# Tuning a helical minibinder against D-3-phosphoglycerate dehydrogenase

The starting design was a helical minibinder of 73 residues, modelled against a bacterial D-3-phosphoglycerate dehydrogenase, an enzyme of serine biosynthesis.

Target sequence: MEAQENIGLDVAGKLIHYLETGNSMGSVSVPQLNLPVQHDAHRILHIHKNMPGVMSKVNSIMNKNKANILGQYLQTNTDIGYVATDIDKKTSASILSELKKCNETIRVRTVY

Starting binder: MELTKEEKRIARKIIEEAVKELRKKYSKKQIEKMFDGAAEDIILVVRYAKKNVEFLFALAQYGKKAAKELLNQ

The two are predicted to dock like this:
């Protein structure tokens, strides 16, 4: 149910979800991902050029750093890929540095 | 390009509600980092996609500013 007076609260809720988890439902700028909350995971958000081979590189970096992927969520549009990767260990500076070195990377950061 | 007064007023109201809810669970510093991260995501994506960046850039920067002001009240 949506009432007219709740339009501002609905937009604020979507903003809160993005700020807390990277959930991008309702976004006009990044591809839309419906992301769950994962209490026992460490979440990495990676925004990249939509080009072949990016996911292979992302997953190779996780394997090289012995991070087990607990969940992974990808959505793309014409220009942009947006992937959330939940891993079983705190994201190391090495993982972030290697992801940043990928030519396709536009933005990488941790959420939690 | 710069947001109109009305656009800022609407955006501030949405940000105020989001900050109010987040303060129930997070510190001021954590919330500031959340807004900084989200704003940079938007800025970089818009620049790469070569879309009309001026409005979205202004909105992202205003969101960071407004959140800091609300947290310091």
């Amino acid at each position: 149910m949506e009432a007219q007076e709740n339009i501002g609260l609905d937009v604020a809720g979507k903003l809160i979800h993005y700020l807390e988890t990277g959930n991008s439902m309702g976004s006009v700028s990044v591809p839309q991902l419906n992301l769950p909350v994962q209490h026992d995971a460490h979440r990495i958000l990676h925004i990249h050029k939509n080009m072949p081979g990016v996911m292979s590189k992302v997953n190779s970096i996780m394997n090289k750093n012995k991070a087990n992927i607990l969940g992974q969520y990808l959505q793309t549009n014409t220009d942009i890929g947006y992937v959330a990767t939940d891993i079983d260990k705190k994201t190391s500076a090495s993982i972030l540095s290697e992801l940043k070195k990928c030519n396709e990377t536009i933005r990488v950061r941790t959420v939690y | 390009m710069e947001l109109t007064k009305e656009e800022k007023r609407i955006a501030r109201k949405i940000i105020e509600e989001a900050v109010k809810e987040l303060r129930k669970k997070y510190s001021k510093k954590q919330i500031e980092k959340m807004f900084d991260g989200a704003a940079e995501d938007i800025i970089l994506v818009v620049r790469y996609a070569k879309k009309n960046v001026e409005f979205l850039f202004a909105l992202a920067q205003y969101g960071k500013k407004a959140a800091k002001e609300l947290l310091n009240q």

The binder's first helix lay along a target helix, meeting L9, V11, A12, L15, I16 and E20. Its second helix continued across the target's L19 and Y18 to a group of strands bearing I47, K49, I80, I106, R107 and R109. Every structure and outcome described here was computed, and none has been checked at the bench.

All replacements were made in the binder. Each mutant was compared with the parent sequence, meaning the best design up to that point.

## A38T/D41Q

In the second helix, A38 rested against the target's Y18. D41 hydrogen-bonded to that tyrosine, touched I47 and formed salt bridges with R107 and R109.

The mutant ranked about level with the parent sequence and was not kept. It could not be placed on the target with confidence, so the tie is weak evidence that either replacement was harmless. Glutamine lacks the charge that suits a pair of arginines.

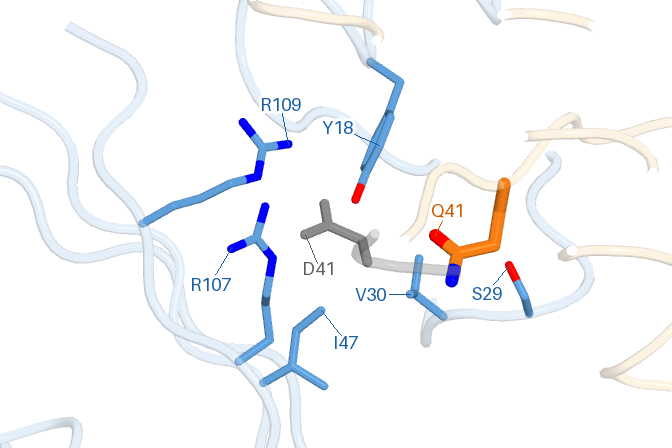
D41Q laid onto the parent's pose near target Y18, R107 and R109, with the old side chain gray, the new one orange and target residues blue. Each close-up shows one of several predicted models, with close polar atoms joined by dashes; the text follows the consensus of the predictions, so the two can differ.

## V45N

The binder's V45 sat against the target's I47 and I80. With asparagine there, the design ranked worse and had no reliable pose. A polar amide probably fitted badly between isoleucines, whose side chains offer no hydrogen-bonding partners.

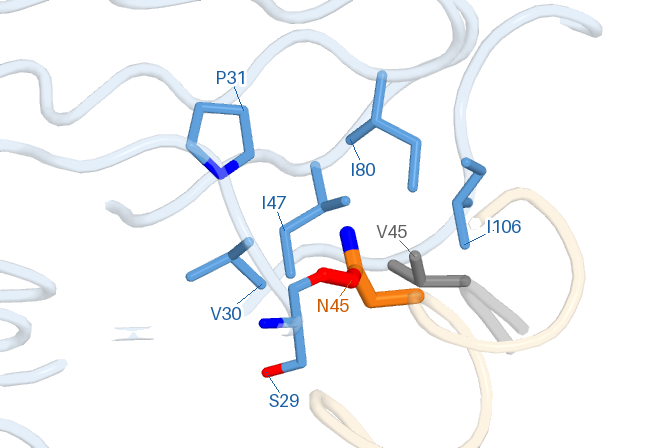
V45N among target V30, I47, I80 and I106.

## A18N/E21Y

Both positions faced the target helix, with A18 touching L15 and I16, and E21 also leaning on I16. The predicted effect was negative, and the binding mode became uncertain. Asparagine may have been too large and polar for the alanine's nonpolar niche, although the tyrosine could also have been responsible.

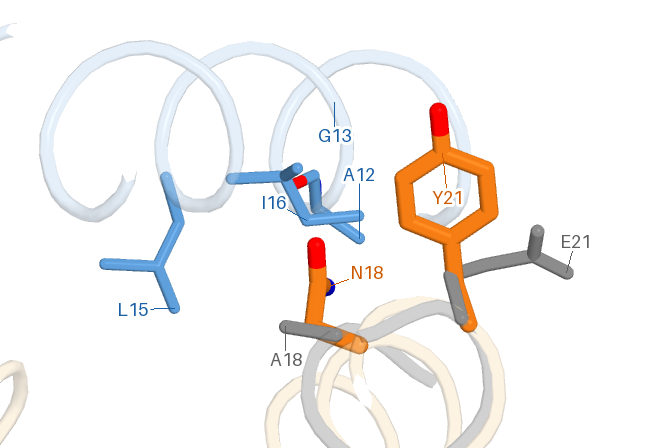
A18N/E21Y laid onto the parent's pose beside target A12, L15 and I16.

## M34W/Y48R

These replacements lay at opposite ends of the second helix. M34 contacted the target's L19 and E20, while Y48 spread across K49, D79, I80 and I106.

This mutant ranked worse, with no dependable placement. Tryptophan might have crowded the methionine's site, and arginine would have exchanged an aromatic surface for a positive charge near the target's K49. The two effects could not be separated.

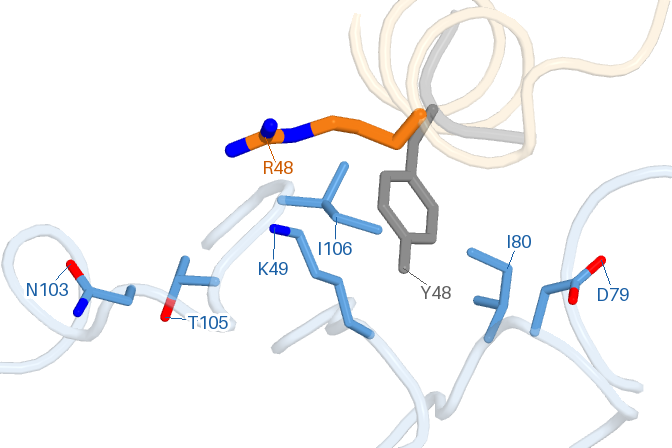
Y48R near target K49, D79, I80 and I106.

## E16R/E17I

The binder's E16 had no consistent contact with the target, while its neighbor E17 lay against target L9 and A12. The pair of replacements ranked better and became the parent sequence.

I17 touched the same residues as the glutamate had, and R16 stayed out of the interface. Isoleucine plausibly suited a leucine and alanine surface better than a carboxylate did. However, the charge reversal at position 16 came with it, so neither could take sole credit.

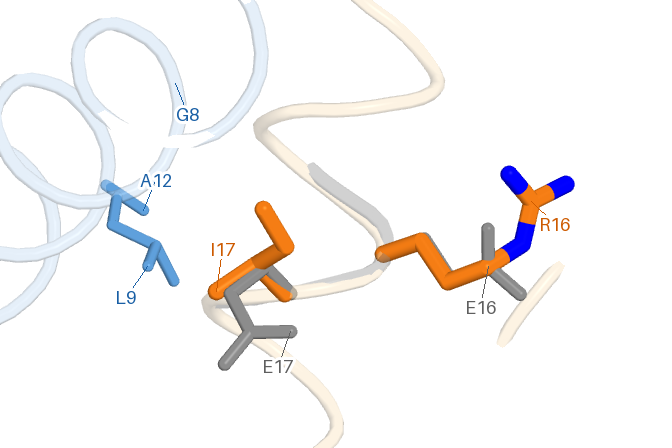
E16R/E17I alongside target G8, L9 and A12.

## L22M/D41Q

L22 nestled against the target's I16 and E20, and D41 tied into Y18, R107 and R109. Replacing both had a strongly negative predicted effect and left the pose in doubt.

Losing the aspartate's salt bridges was a reasonable suspect. Yet D41Q had also appeared in a mutant that tied with an earlier parent, so methionine or the changed background may have contributed.

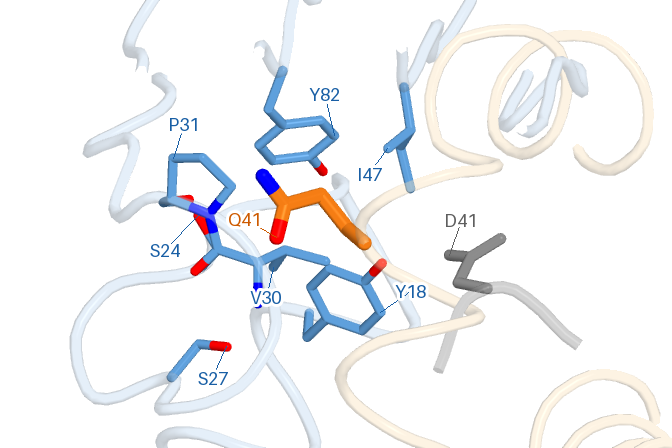
D41Q laid onto the parent's pose near target Y18, V30, I47 and Y82.

## Q30E

Q30, early in the second helix, made no regular contact with the target. Glutamate left the ranking essentially unchanged and was not adopted. It also stayed clear of the target, which probably explains why the added charge mattered little.

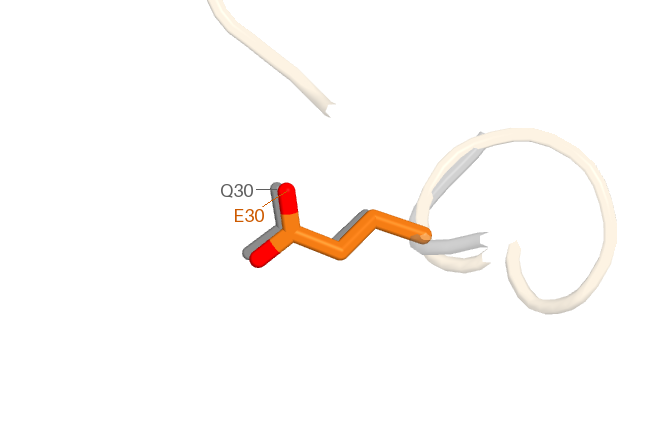
Q30E, with no target residue close enough to be drawn.

## I14R/A18N

I14 covered the target's V11 and A12, and one turn along, A18 met L15 and I16. The mutant ranked far worse, and no trustworthy pose emerged.

Both replacements put larger, polar groups against a hydrophobic stretch of helix, where they would probably shed water without gaining good partners. A18N had now appeared in two poorer designs, though never alone.

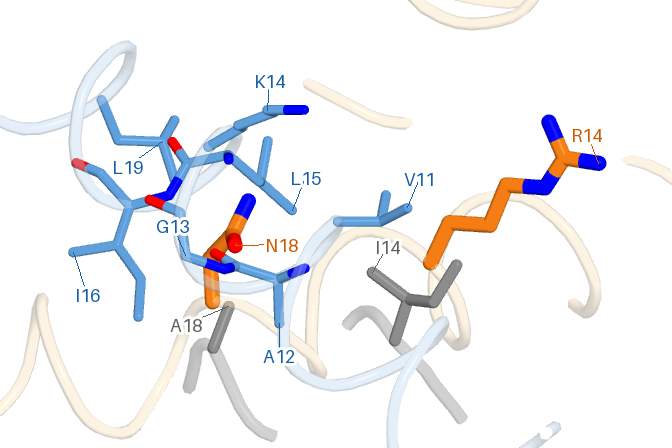
I14R/A18N laid onto the parent's pose against target V11, A12, L15 and I16.

## K50G/G63V

Neither K50, in the loop after the second helix, nor G63, in the third helix, held a lasting contact with the target. The predicted effect was positive, and both replacements joined E16R/E17I in the parent sequence.

The new residues did not engage the target either. Nearby, the binder's A49 gained a contact with target D79, while the binder's K51 lost the salt bridge it had made to D79 in the previous parent. Glycine may have let the loop settle differently, and valine may have steadied the third helix, but the contacts alone did not explain the gain.

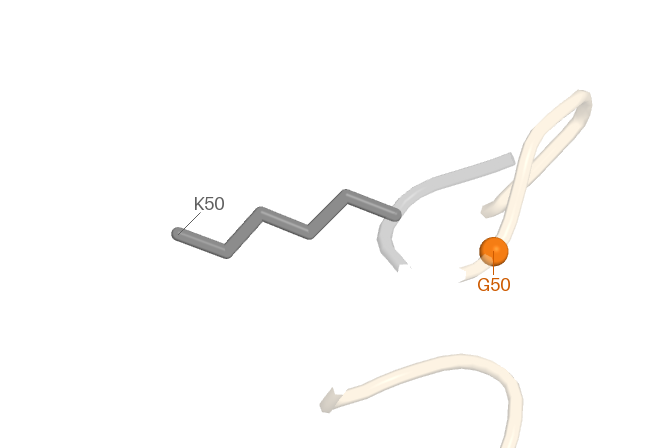
K50G, with no target residue near enough to appear.

## D41A

This mutant changed only D41, the residue that hydrogen-bonded to target Y18 and paired with R107 and R109. It ranked far worse and could not be positioned reliably.

Alanine can make none of those side-chain bonds. With no second replacement involved, this was the clearest sign that the aspartate helped anchor the interface. It also fitted the uncertain poses of both mutants carrying D41Q.

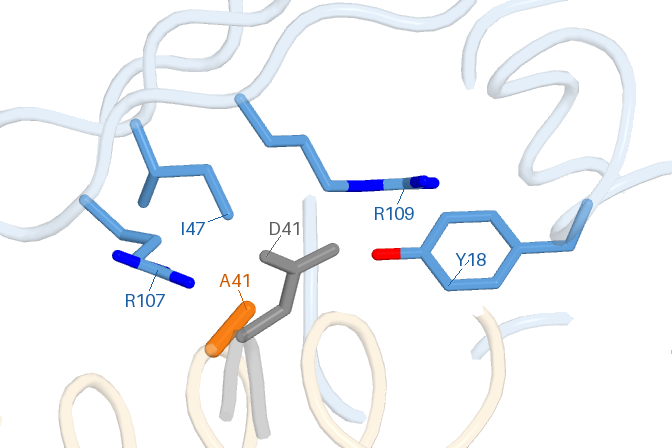
D41A facing target Y18, I47, R107 and R109.

## K13N

The binder's K13 only grazed the target's Q4. Asparagine made no appreciable difference to the ranking, so lysine stayed. The shorter side chain lost that glancing contact, which had apparently contributed little.

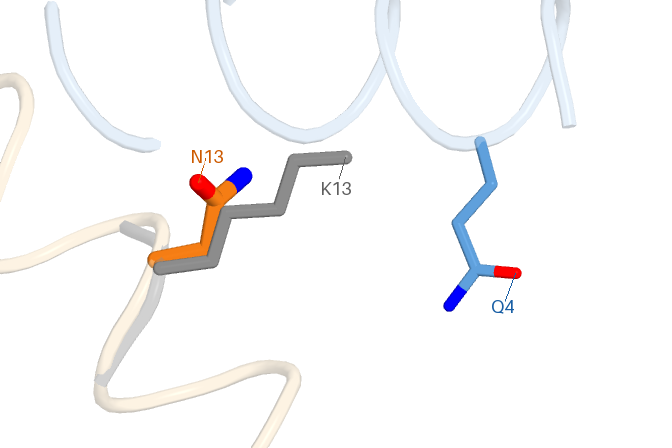
K13N near target Q4.

## V45N on the updated parent

V45 still lay against target I47 and I80 when asparagine was tried in the newer background. This time the predicted effect was strongly negative, again without a credible pose. The gains made elsewhere had not rescued the replacement, supporting the idea that this patch called for a nonpolar partner.

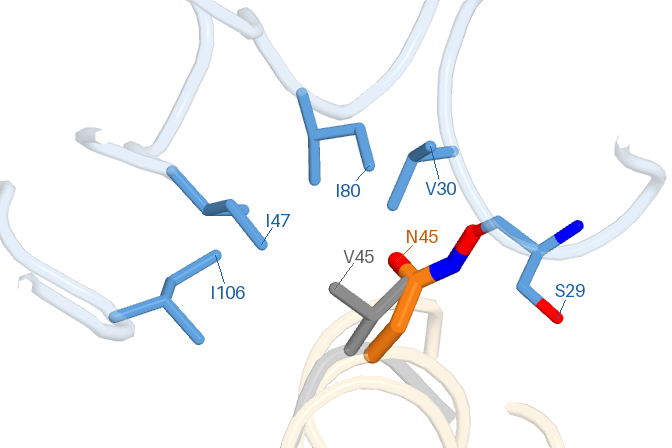
V45N near target S29, V30, I47, I80 and I106.

## A49V

At the end of the second helix, the binder's A49 touched target D79. Valine ranked better and was carried forward into the parent sequence.

V49 contacted the same aspartate and gained no new partner. Its extra methyl groups may have filled the edge of the interface more snugly. Since it came alone, the improvement belonged to this replacement, even though the mechanism remained an inference.

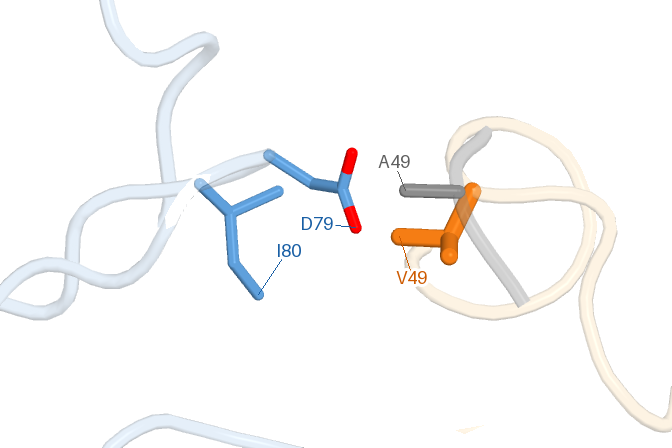
A49V beside target D79 and I80.

## L44G/K64R

L44 lay along the target's R107, whereas K64 in the third helix had no persistent target contact. The predicted effect was roughly neutral, and the parent sequence was retained.

G44 gave up the R107 contact and merely brushed I106, while R64 remained uninvolved. The leucine's packing therefore seemed dispensable, unless the arginine offset its loss indirectly.

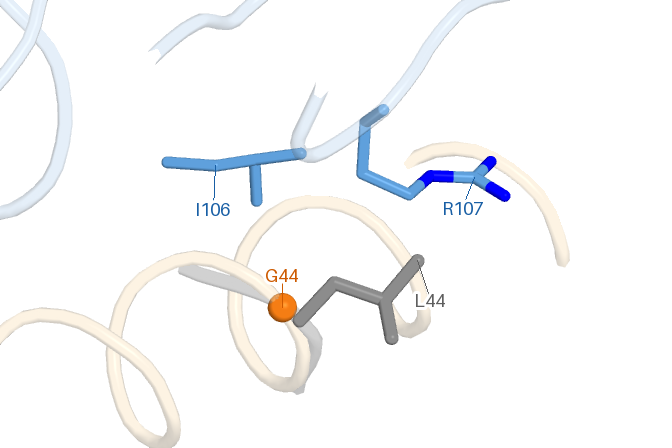
L44G next to target I106 and R107.

## E40Q/Y48D

E40 rested on the target's R107, and Y48 now covered K49, I80 and I106. Together, the replacements ranked worse.

Q40 preserved the contact with R107. D48 formed a salt bridge with the target's K49 and still touched I106, but no longer reached I80. An exposed ion pair probably could not make up for the aromatic ring's packing, although the loss of charge at position 40 may also have counted.

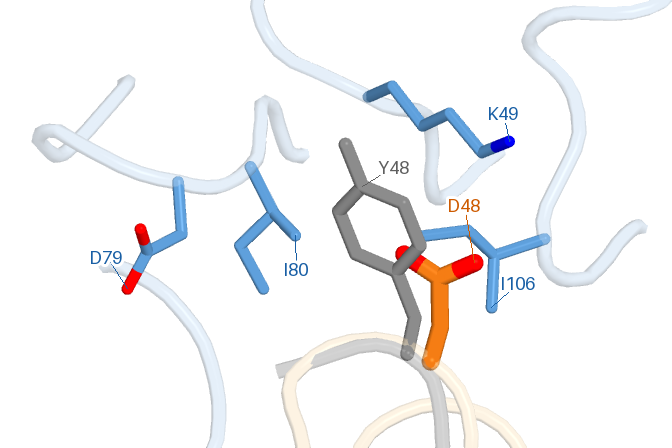
Y48D among target K49, D79, I80 and I106.

## I15V

The binder's I15, in the first helix, had no sustained contact with the target. Trimming it to valine barely moved the ranking, and the change was not kept. V15 likewise stayed off the interface, and the fold presumably tolerated one less carbon.

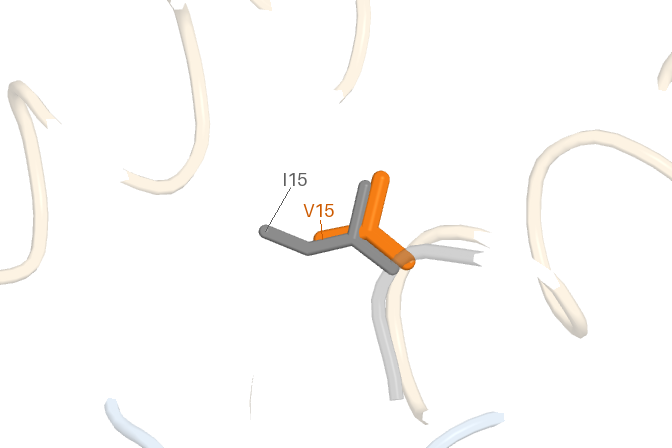
I15V, with no target residue within drawing range.

## V45I

Here V45, the partner of target I47 and I80, became isoleucine. The mutant ranked about the same as the parent sequence, which kept its valine.

I45 retained both contacts and also reached the target's V30, without any clear benefit. Set beside the asparagine results, this suggested that nonpolar character mattered more here than a small difference in size.

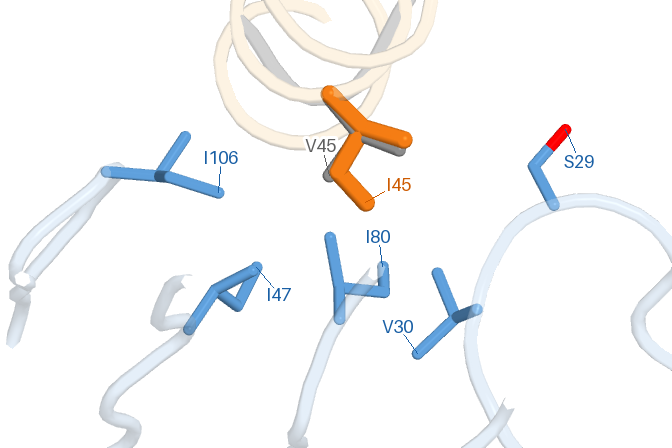
V45I among target V30, I47, I80 and I106.

## The resulting design

The best design was the A49V mutant, carrying E16R/E17I/A49V/K50G/G63V relative to the start. It ranked far better than the starting binder, and its interface was predicted with confidence.

Final binder: MELTKEEKRIARKIIRIAVKELRKKYSKKQIEKMFDGAAEDIILVVRYVGKNVEFLFALAQYVKKAAKELLNQ

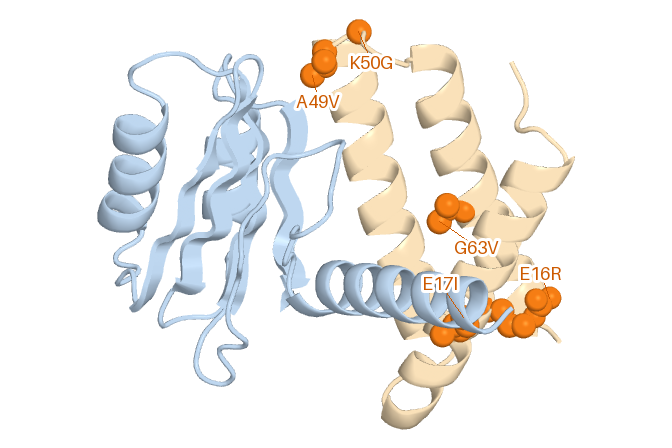
The whole final complex, with the target pale blue, the binder pale orange and side chains that differ from the start as orange spheres.

## What this target wants from a binder

Along the target helix, the predictions favored nonpolar side chains facing L9, V11, A12, L15, I16 and L19. The binder supplied I14, I17, A18, L22, M34 and F35, with a small residue at position 18. That evidence came from paired replacements, and F35 was never varied. The binder's K25 and Y26 made polar bonds to target E20 in the model, but they too went untested.

The best-supported preferences lay on the binder's second helix. The predictions favored aspartate at 41, facing target Y18, R107 and R109, and valine or isoleucine at 45, against I47 and I80. Valine was preferred to alanine at 49, beside target D79. Less directly, tyrosine looked better than a charged residue at 48, over target K49, I80 and I106.

The changes to avoid, on these predictions, were removing the carboxylate at 41, putting a polar amide at 45, and adding polar bulk at 14 and 18. Binder positions 13, 15, 30, 44 and 64 tolerated the replacements tried. Extra contacts were no guarantee of progress, and the best-ranked design paired hydrophobic patches with nonpolar side chains while keeping its aspartate against the target's arginines.